Engineer: The target is the Retrotransposon Copia-like N-terminal domain-containing protein from Prunus dulcis.

Target sequence: MGDSFGTFKVEPSSPYYINNSDHPGLVIVPKPLNGDNYATWRRFMTVSLNAKNKLGFVDGTLKKPSLESNRDEHEVWMCCNDMVFSWIVNMLDPEINDSVIYCTTAHAIWEDLRE

Starting minibinder: HRRRHPGDTPEDVRARMPVRLAMIQLAFELAQRFPGKTAEIFQAYYRFRQELEESPAEDFERVVRDFLERLREILAQ

Predicted structure:
């Protein structure tokens, strides 16, 4: 039970589980990232992502599954990745968006912003 | 720069991210409003996501239109 993504079953403890309150437009830190607040922003973002069991999408520990071996999980991963990606982008000042425009995964944008 | 296609301009490549963000937001909103359609909505999003990345920029309007049309079909069932 808890299947939010087609035929792939998702347990509440799974990093793929989506609460009713989870959506790409969530505001999950108090202030958008600007040139002066990276450390504070990263700390709040990390706490929020960990509380939602989504930290693995940004720290590289939850890898994109192989399409050949697990198509259903691959599809679910992609949708969750795009939601987490949206959370990050929504918490960036507009002038920072241009620096990450080419990123396609939450992990890539997370690593790019560290700089 | 990654996954660029011949003929795409830098502006064309930049357009992919905003479109992707808008469409995942739409997919989640519709899935929340129509929970019996969740599987079909996200399967449609996944197909759109792959086509957007695999298509040259001149096809982006068609790729988006096909996705939106598929969503309308799902919701009309």
């Amino acid at each position: 039970m808890g299947d939010s993504f087609g035929t792939f079953k998702v347990e509440p403890s799974s990093p793929y589980y989506i609460n009713n309150s989870d959506h790409p437009g969530l505001v999950i830190v108090p202030k958008p990232l600007n040139g002066d607040n990276y450390a504070t922003w990263r700390r709040f973002m990390t706490v929020s992502l960990n509380a939602k069991n989504k930290l693995g999408f940004v720290d590289g520990t939850l890898k994109k599954p192989s399409l050949e071996s697990n198509r259903d999980e691959h599809e679910v991963w992609m949708c969750c990745n795009d939601m987490v990606f949206s959370w990050i982008v929504n918490m960036l000042d507009p002038e920072i968006n241009d620096s990450v425009i080419y990123c396609t995964t939450a992990h890539a944008i997370w690593e790019d912003l560290r700089e | 720069h990654r996954r660029r296609h011949p003929g795409d301009t830098p502006e064309d490549v930049r357009a992919r991210m905003p479109v992707r963000l808008a469409m995942i937001q739409l997919a989640f909103e519709l899935a929340q409003r129509f929970p019996g359609k969740t599987a079909e909505i996200f399967q449609a999003y996944y197909r759109f996501r792959q086509e957007l990345e695999e298509s040259p920029a001149e096809d982006f309007e068609r790729v988006v239109r096909d996705f939106l049309e598929r969503l309308r079909e799902i919701l009309a069932q």

Analyst: None of these binders has been made or tested, so all structures and binding effects are predictions.

Engineer: What happens with Ile24 to Lys, in the binder's first helix?

Analyst: It brings a large predicted loss. Ile24 rests against the target's Pro24 and Asp82, while the variant has no reliable placement. A long, charged side chain may fit poorly here, even with an acid nearby.

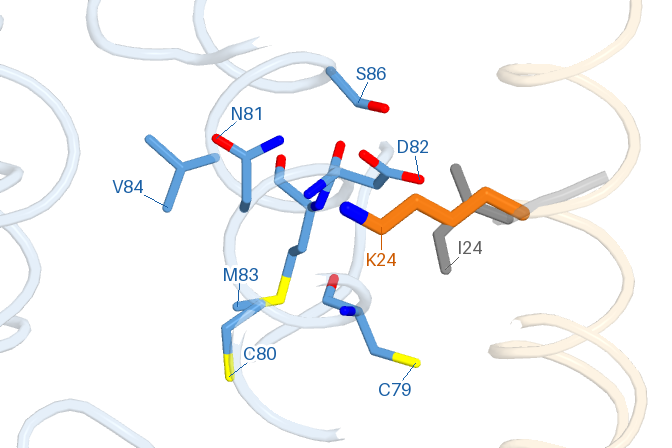
Ile24 to Lys near the target's Asp82 and Met83, with the old side chain gray, the new one orange and target residues blue. These views use one predicted model apiece and draw its polar contacts as dashes; only those that persist from model to model count as bonds in the text.

Engineer: And Arg49 to Asp, in the second helix?

Analyst: Predicted binding holds steady. Arg49 touches the target's Met78, forms a salt bridge with Asp82 and hydrogen-bonds to the Thr104 backbone. Aspartate gives these up and puts like charges together. New contacts from binder Ile24 and Phe28 to target Cys79 may compensate.

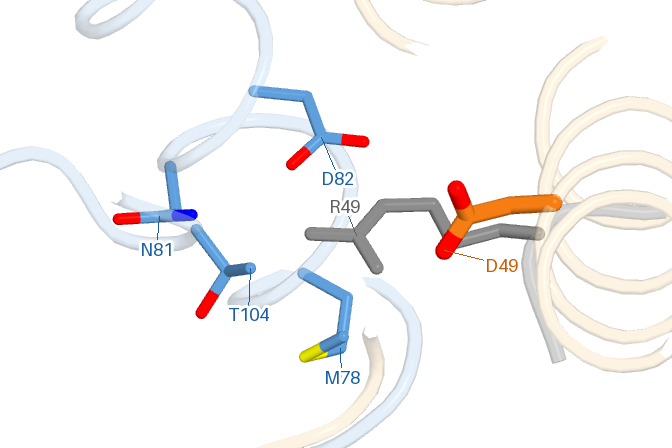
Arg49 to Asp, with target Met78, Asp82 and Thr104.

Engineer: What about Arg49 to Lys?

Analyst: There is no appreciable predicted change. Lysine keeps the positive charge and the bridge to target Asp82, but loses Met78 and Thr104 as the binder shifts. Arg49 stays.

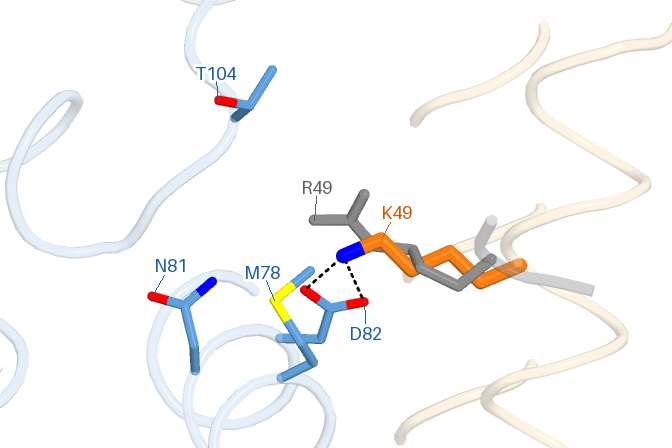
Arg49 to Lys, with target Met78, Asp82 and Thr104.

Engineer: Suppose Arg14 to Val, in the first helix, accompanies Tyr46 to Met and Arg49 to Ile, in the second.

Analyst: The set is predicted to diminish binding. Originally, Arg14 touches target Ile101, while Tyr46 hydrogen-bonds to target His74 and lies against Glu75 and Met78. The replacements remove polar groups, including the partner for target Asp82, but the variant's position is uncertain and no single change can be blamed.

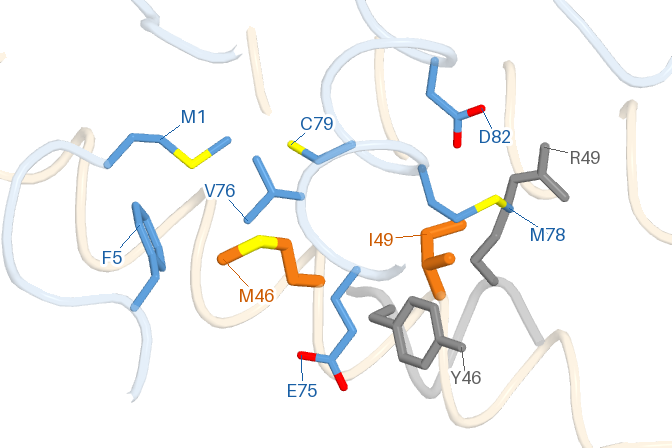
Tyr46 to Met and Arg49 to Ile, with target Glu75, Met78 and Asp82.

Engineer: How about Arg20 to Tyr and Phe28 to Asn, in the first helix, with Phe42 to Trp in the second?

Analyst: That is a predicted loss. Arg20 hydrogen-bonds to the target's Cys103 backbone, Phe28 meets its Ile18, Pro24 and Met83, and Phe42 its Phe5 and Cys79. Shrinking one hydrophobic side chain while enlarging another could spoil the fit, though no dependable arrangement emerges to show it.

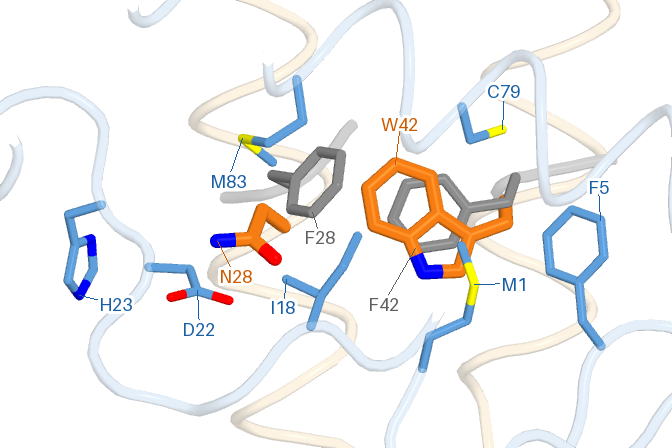
Phe28 to Asn and Phe42 to Trp, with target Phe5, Ile18, Cys79 and Met83.

Engineer: What does Gln25 to Arg do in the first helix?

Analyst: It leaves predicted binding about level. Glutamine touches target Pro24, whereas arginine finds no lasting partner, so that contact seems dispensable.

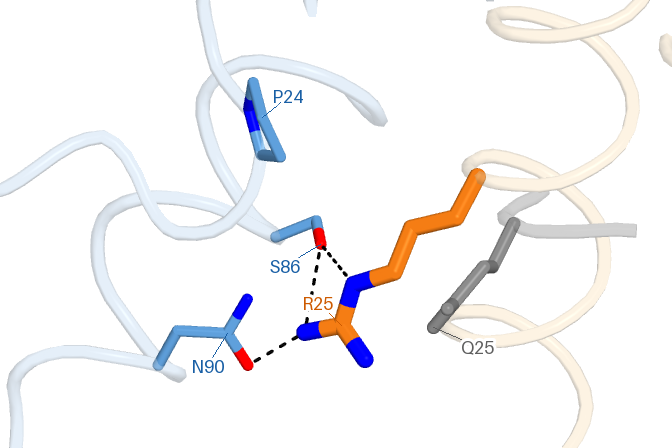
Gln25 to Arg, with target Pro24, Ser86 and Asn90.

Engineer: Take Arg20 to Glu and Phe28 to Ile, plus Gln43 to Leu in the second helix.

Analyst: Together they are predicted to diminish binding sharply. Gln43 only grazes target Glu75, but the other changes remove a hydrogen-bond donor and an aromatic ring that both engage the target. Either might matter, and the variant's placement is too doubtful to tell.

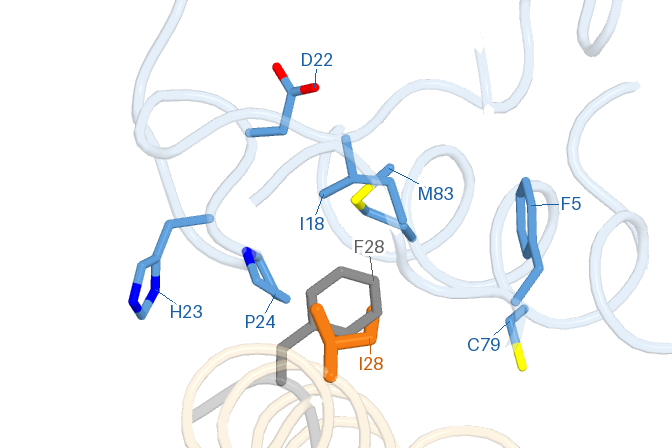
Phe28 to Ile, with target Ile18, Pro24 and Met83.

Engineer: And Gln25 to Thr and Phe28 to Tyr, with Tyr45 to Ile in the second helix?

Analyst: The predicted loss is large, with no trustworthy bound arrangement. Tyr45 lies against target Asp82 and hydrogen-bonds to it, which isoleucine's side chain cannot do. That is a possible cause, but it is not isolated.

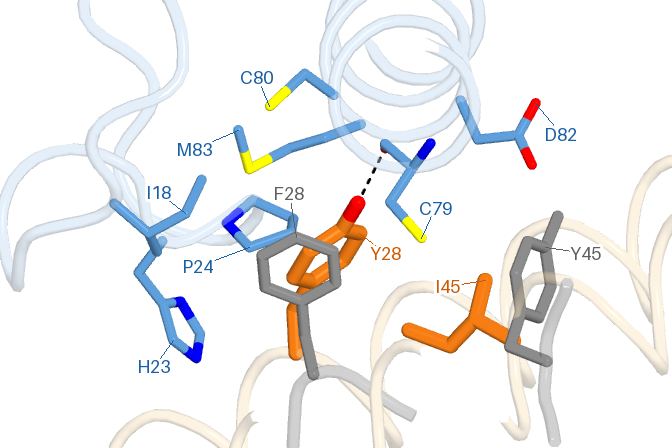
Phe28 to Tyr and Tyr45 to Ile, with target Ile18, Asp82 and Met83.

Engineer: What of Met17 to Leu and Ile24 to Asn, in the first helix, with Glu53 to Leu in the second?

Analyst: The predicted effect is neutral. Met17 reaches target Phe85, Val89 and Ile101, while leucine keeps only Phe85. As the binder shifts, Asn24 stays against target Asp82 and hydrogen-bonds to the Cys79 backbone, perhaps offsetting that. Leu53 has no stable contact.

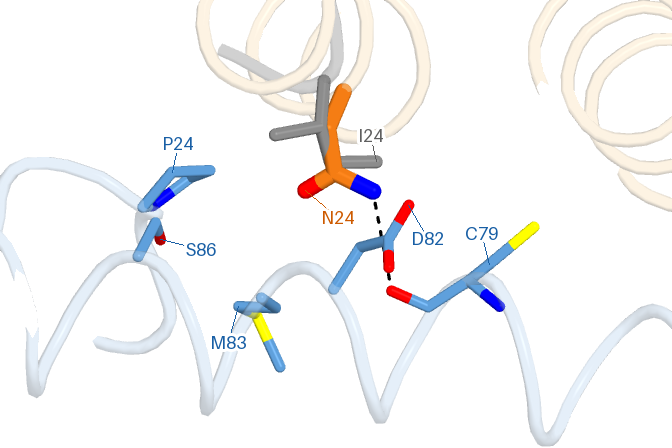
Ile24 to Asn, with target Cys79 and Asp82.

Engineer: What about Glu53 to His alone?

Analyst: It is predicted to diminish binding. Both side chains merely brush target Thr104, so the local contacts don't explain it. Elsewhere, binder Met17, Arg20 and Ala39 each lose a contact, but similar losses occur in neutral variants.

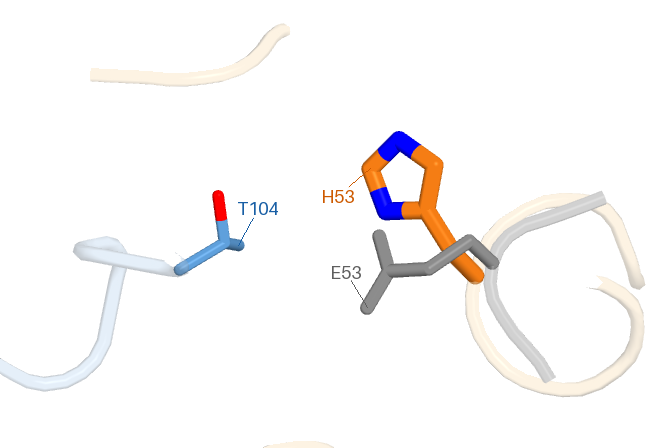
Glu53 to His, with target Thr104.

Engineer: And Gln43 to Asp?

Analyst: Predicted binding is essentially unchanged. Where glutamine hardly reaches the target, aspartate forms a salt bridge with its Arg71 and a backbone hydrogen bond with Glu75. Repulsion from Glu75 may cancel the benefit. The starting sequence remains the working design.

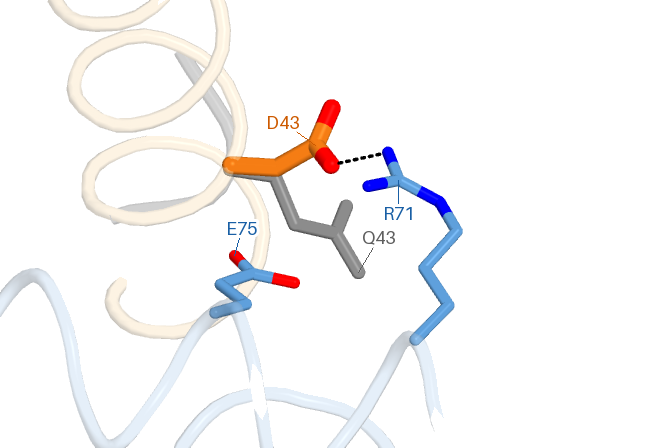
Gln43 to Asp, with target Arg71 and Glu75.

Engineer: How does Phe28 to Tyr fare by itself?

Analyst: It is predicted to boost binding, and the variant becomes the working design. The ring keeps target Ile18 and Met83 and trades Pro24 for Asp22. The binder shifts, bringing its Ile24 against target Cys79 and Met83. Tyrosine plausibly suits a hydrophobic patch with a polar rim. The earlier predicted loss involving Tyr28 therefore probably reflects its companion changes or the combination.

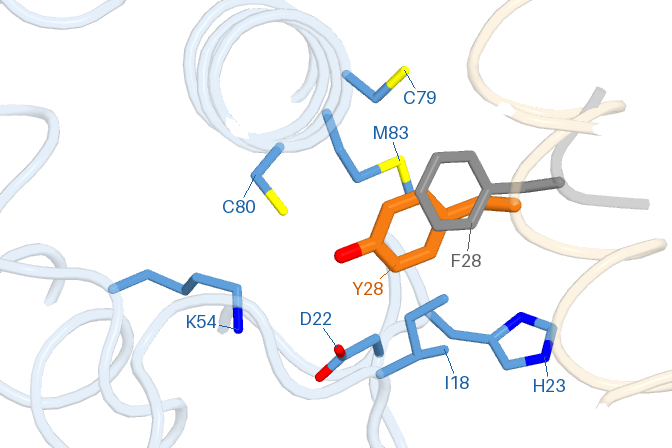
Phe28 to Tyr, with target Ile18, Asp22 and Met83.

Engineer: On that design, what does Ile24 to Val do?

Analyst: It makes little predicted difference. The shorter valine loses target Cys79 but keeps Asp82 and Met83. Taken with asparagine and lysine, this suggests the site accepts compact, uncharged residues. Ile24 stays.

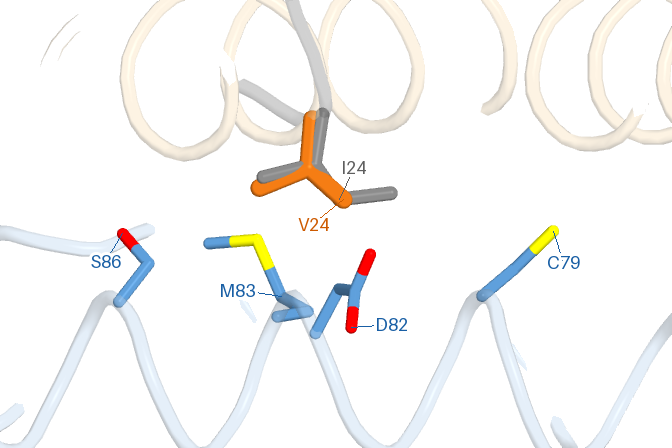
Ile24 to Val, with target Cys79, Asp82 and Met83.

Engineer: Consider Pro10 to Ala and Leu21 to Val, in the first helix, with Tyr46 to Leu.

Analyst: They give a predicted gain, and all three enter the working design. Position 10 still just skims target Tyr102, and Val21 keeps leucine's contacts with target Phe85, Ser86 and Val89. Leu46 gives up target His74 and Met78, retains Glu75 and picks up Phe5 and Cys79. Binder Gln25 also gains a hydrogen bond to target Asn90. Smaller side chains may let the helices seat better, but the credit belongs to the set.

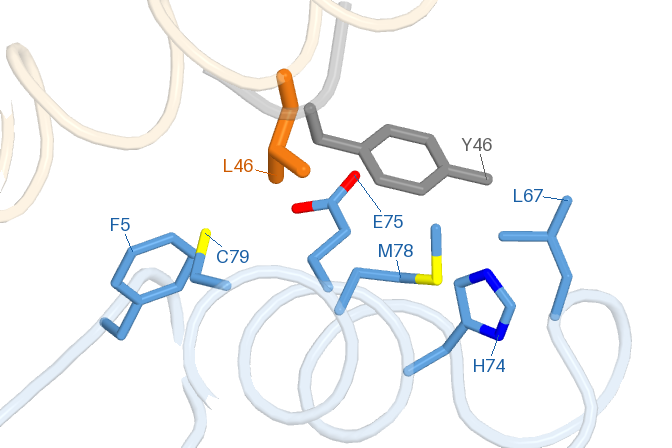
Tyr46 to Leu, with target Phe5, His74, Glu75 and Cys79.

Engineer: What follows from Arg49 to Met?

Analyst: A predicted loss follows. Methionine loses target Met78 and the salt bridge, scarcely reaching Asp82. Since aspartate was tolerated in the starting design, the bridge alone is an incomplete explanation. This spot may prefer a polar side chain, or the bridge may matter more in this design.

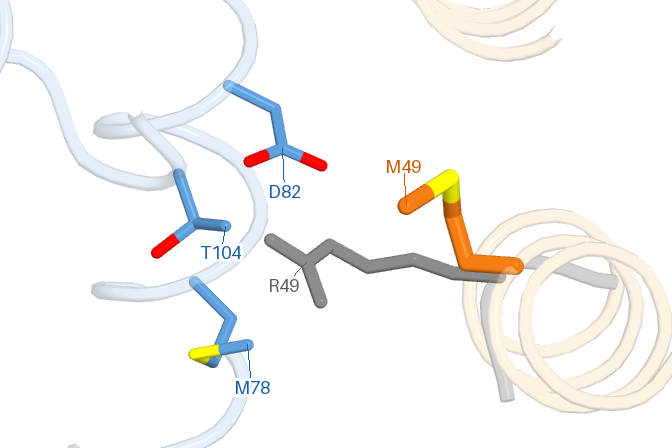
Arg49 to Met, with target Met78, Asp82 and Thr104.

Engineer: And Tyr28 to His?

Analyst: Predicted binding stays much the same. Histidine keeps target Met83 and exchanges Ile18 for Trp87, suggesting that another ring with a polar group can serve. The working design keeps Tyr28.

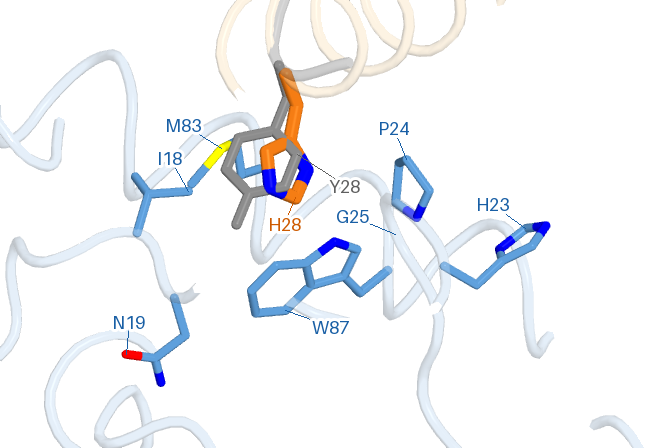
Tyr28 to His, with target Ile18, Met83 and Trp87.

Engineer: What about Gln32 to His, in the first helix, with Thr38 to Glu and Phe42 to Leu in the second?

Analyst: This combination is predicted to boost binding and is carried forward. Gln32 hydrogen-bonds to the target's Asn19 backbone, whereas His32 both hydrogen-bonds to Asn20 and rests against it. Thr38 grazes target Met1 and Gly2, and Glu38 has no consistent partner. Leu42 keeps target Phe5 and Cys79 but releases Ile18. The histidine's dual contact may help, though no variant separates the three changes.

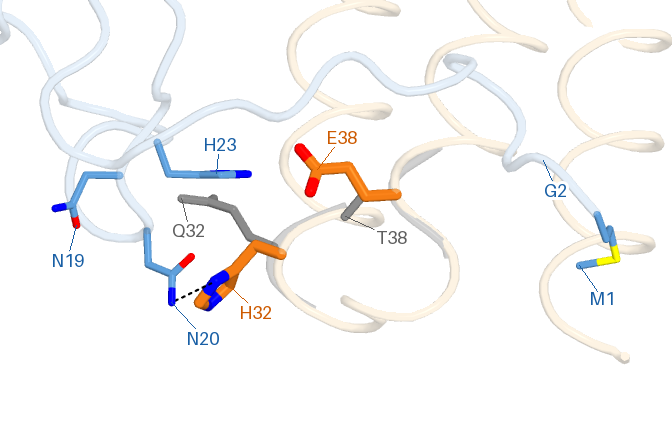
Gln32 to His and Thr38 to Glu, with target Met1, Gly2, Asn19 and Asn20.

Engineer: Which design is best overall?

Analyst: That last variant, with a large predicted gain over the start and a confidently modelled interface. It carries Ala10, Val21, Tyr28, His32, Glu38, Leu42 and Leu46.

Final sequence: HRRRHPGDTAEDVRARMPVRVAMIQLAYELAHRFPGKEAEILQAYLRFRQELEESPAEDFERVVRDFLERLREILAQ

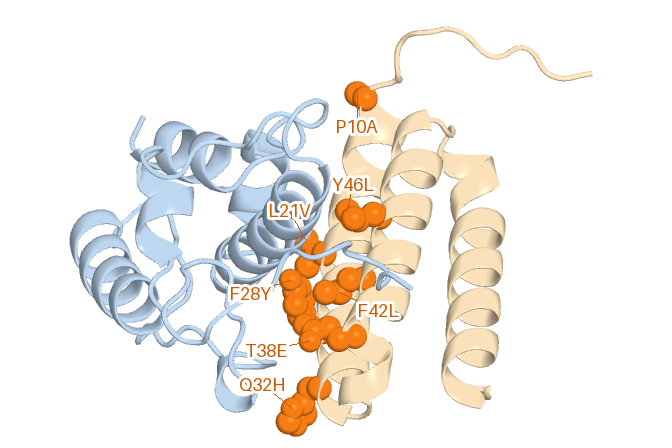
The final complex, with the target pale blue, the binder pale orange and side chains that differ from the start as orange spheres.

Engineer: So what does this target want from a binder?

Analyst: The predictions favor two helices with hydrophobic contacts bordered by polar ones. On the first, binder Val13, Arg14, Met17 and Val21 cover the target patch formed by Phe85, Val89, Ile101 and Tyr102. Position 24 suits a compact, uncharged residue beside target Asp82 and Met83, and position 28 a tyrosine or histidine against Met83. Binder Gln25 and His32 supply hydrogen bonds to target Ser86, Asn90 and Asn20.

On the second helix, leucines at 42 and 46 suit the surface around target Cys79, although each arrived with other changes. Binder Tyr45 and Arg49 give target Asp82 a hydrogen bond and a salt bridge.

The predictions argue against lysine at 24, methionine at 49 and histidine at 53. They also suggest caution with combinations that remove the ring at 28 or the tyrosine at 45.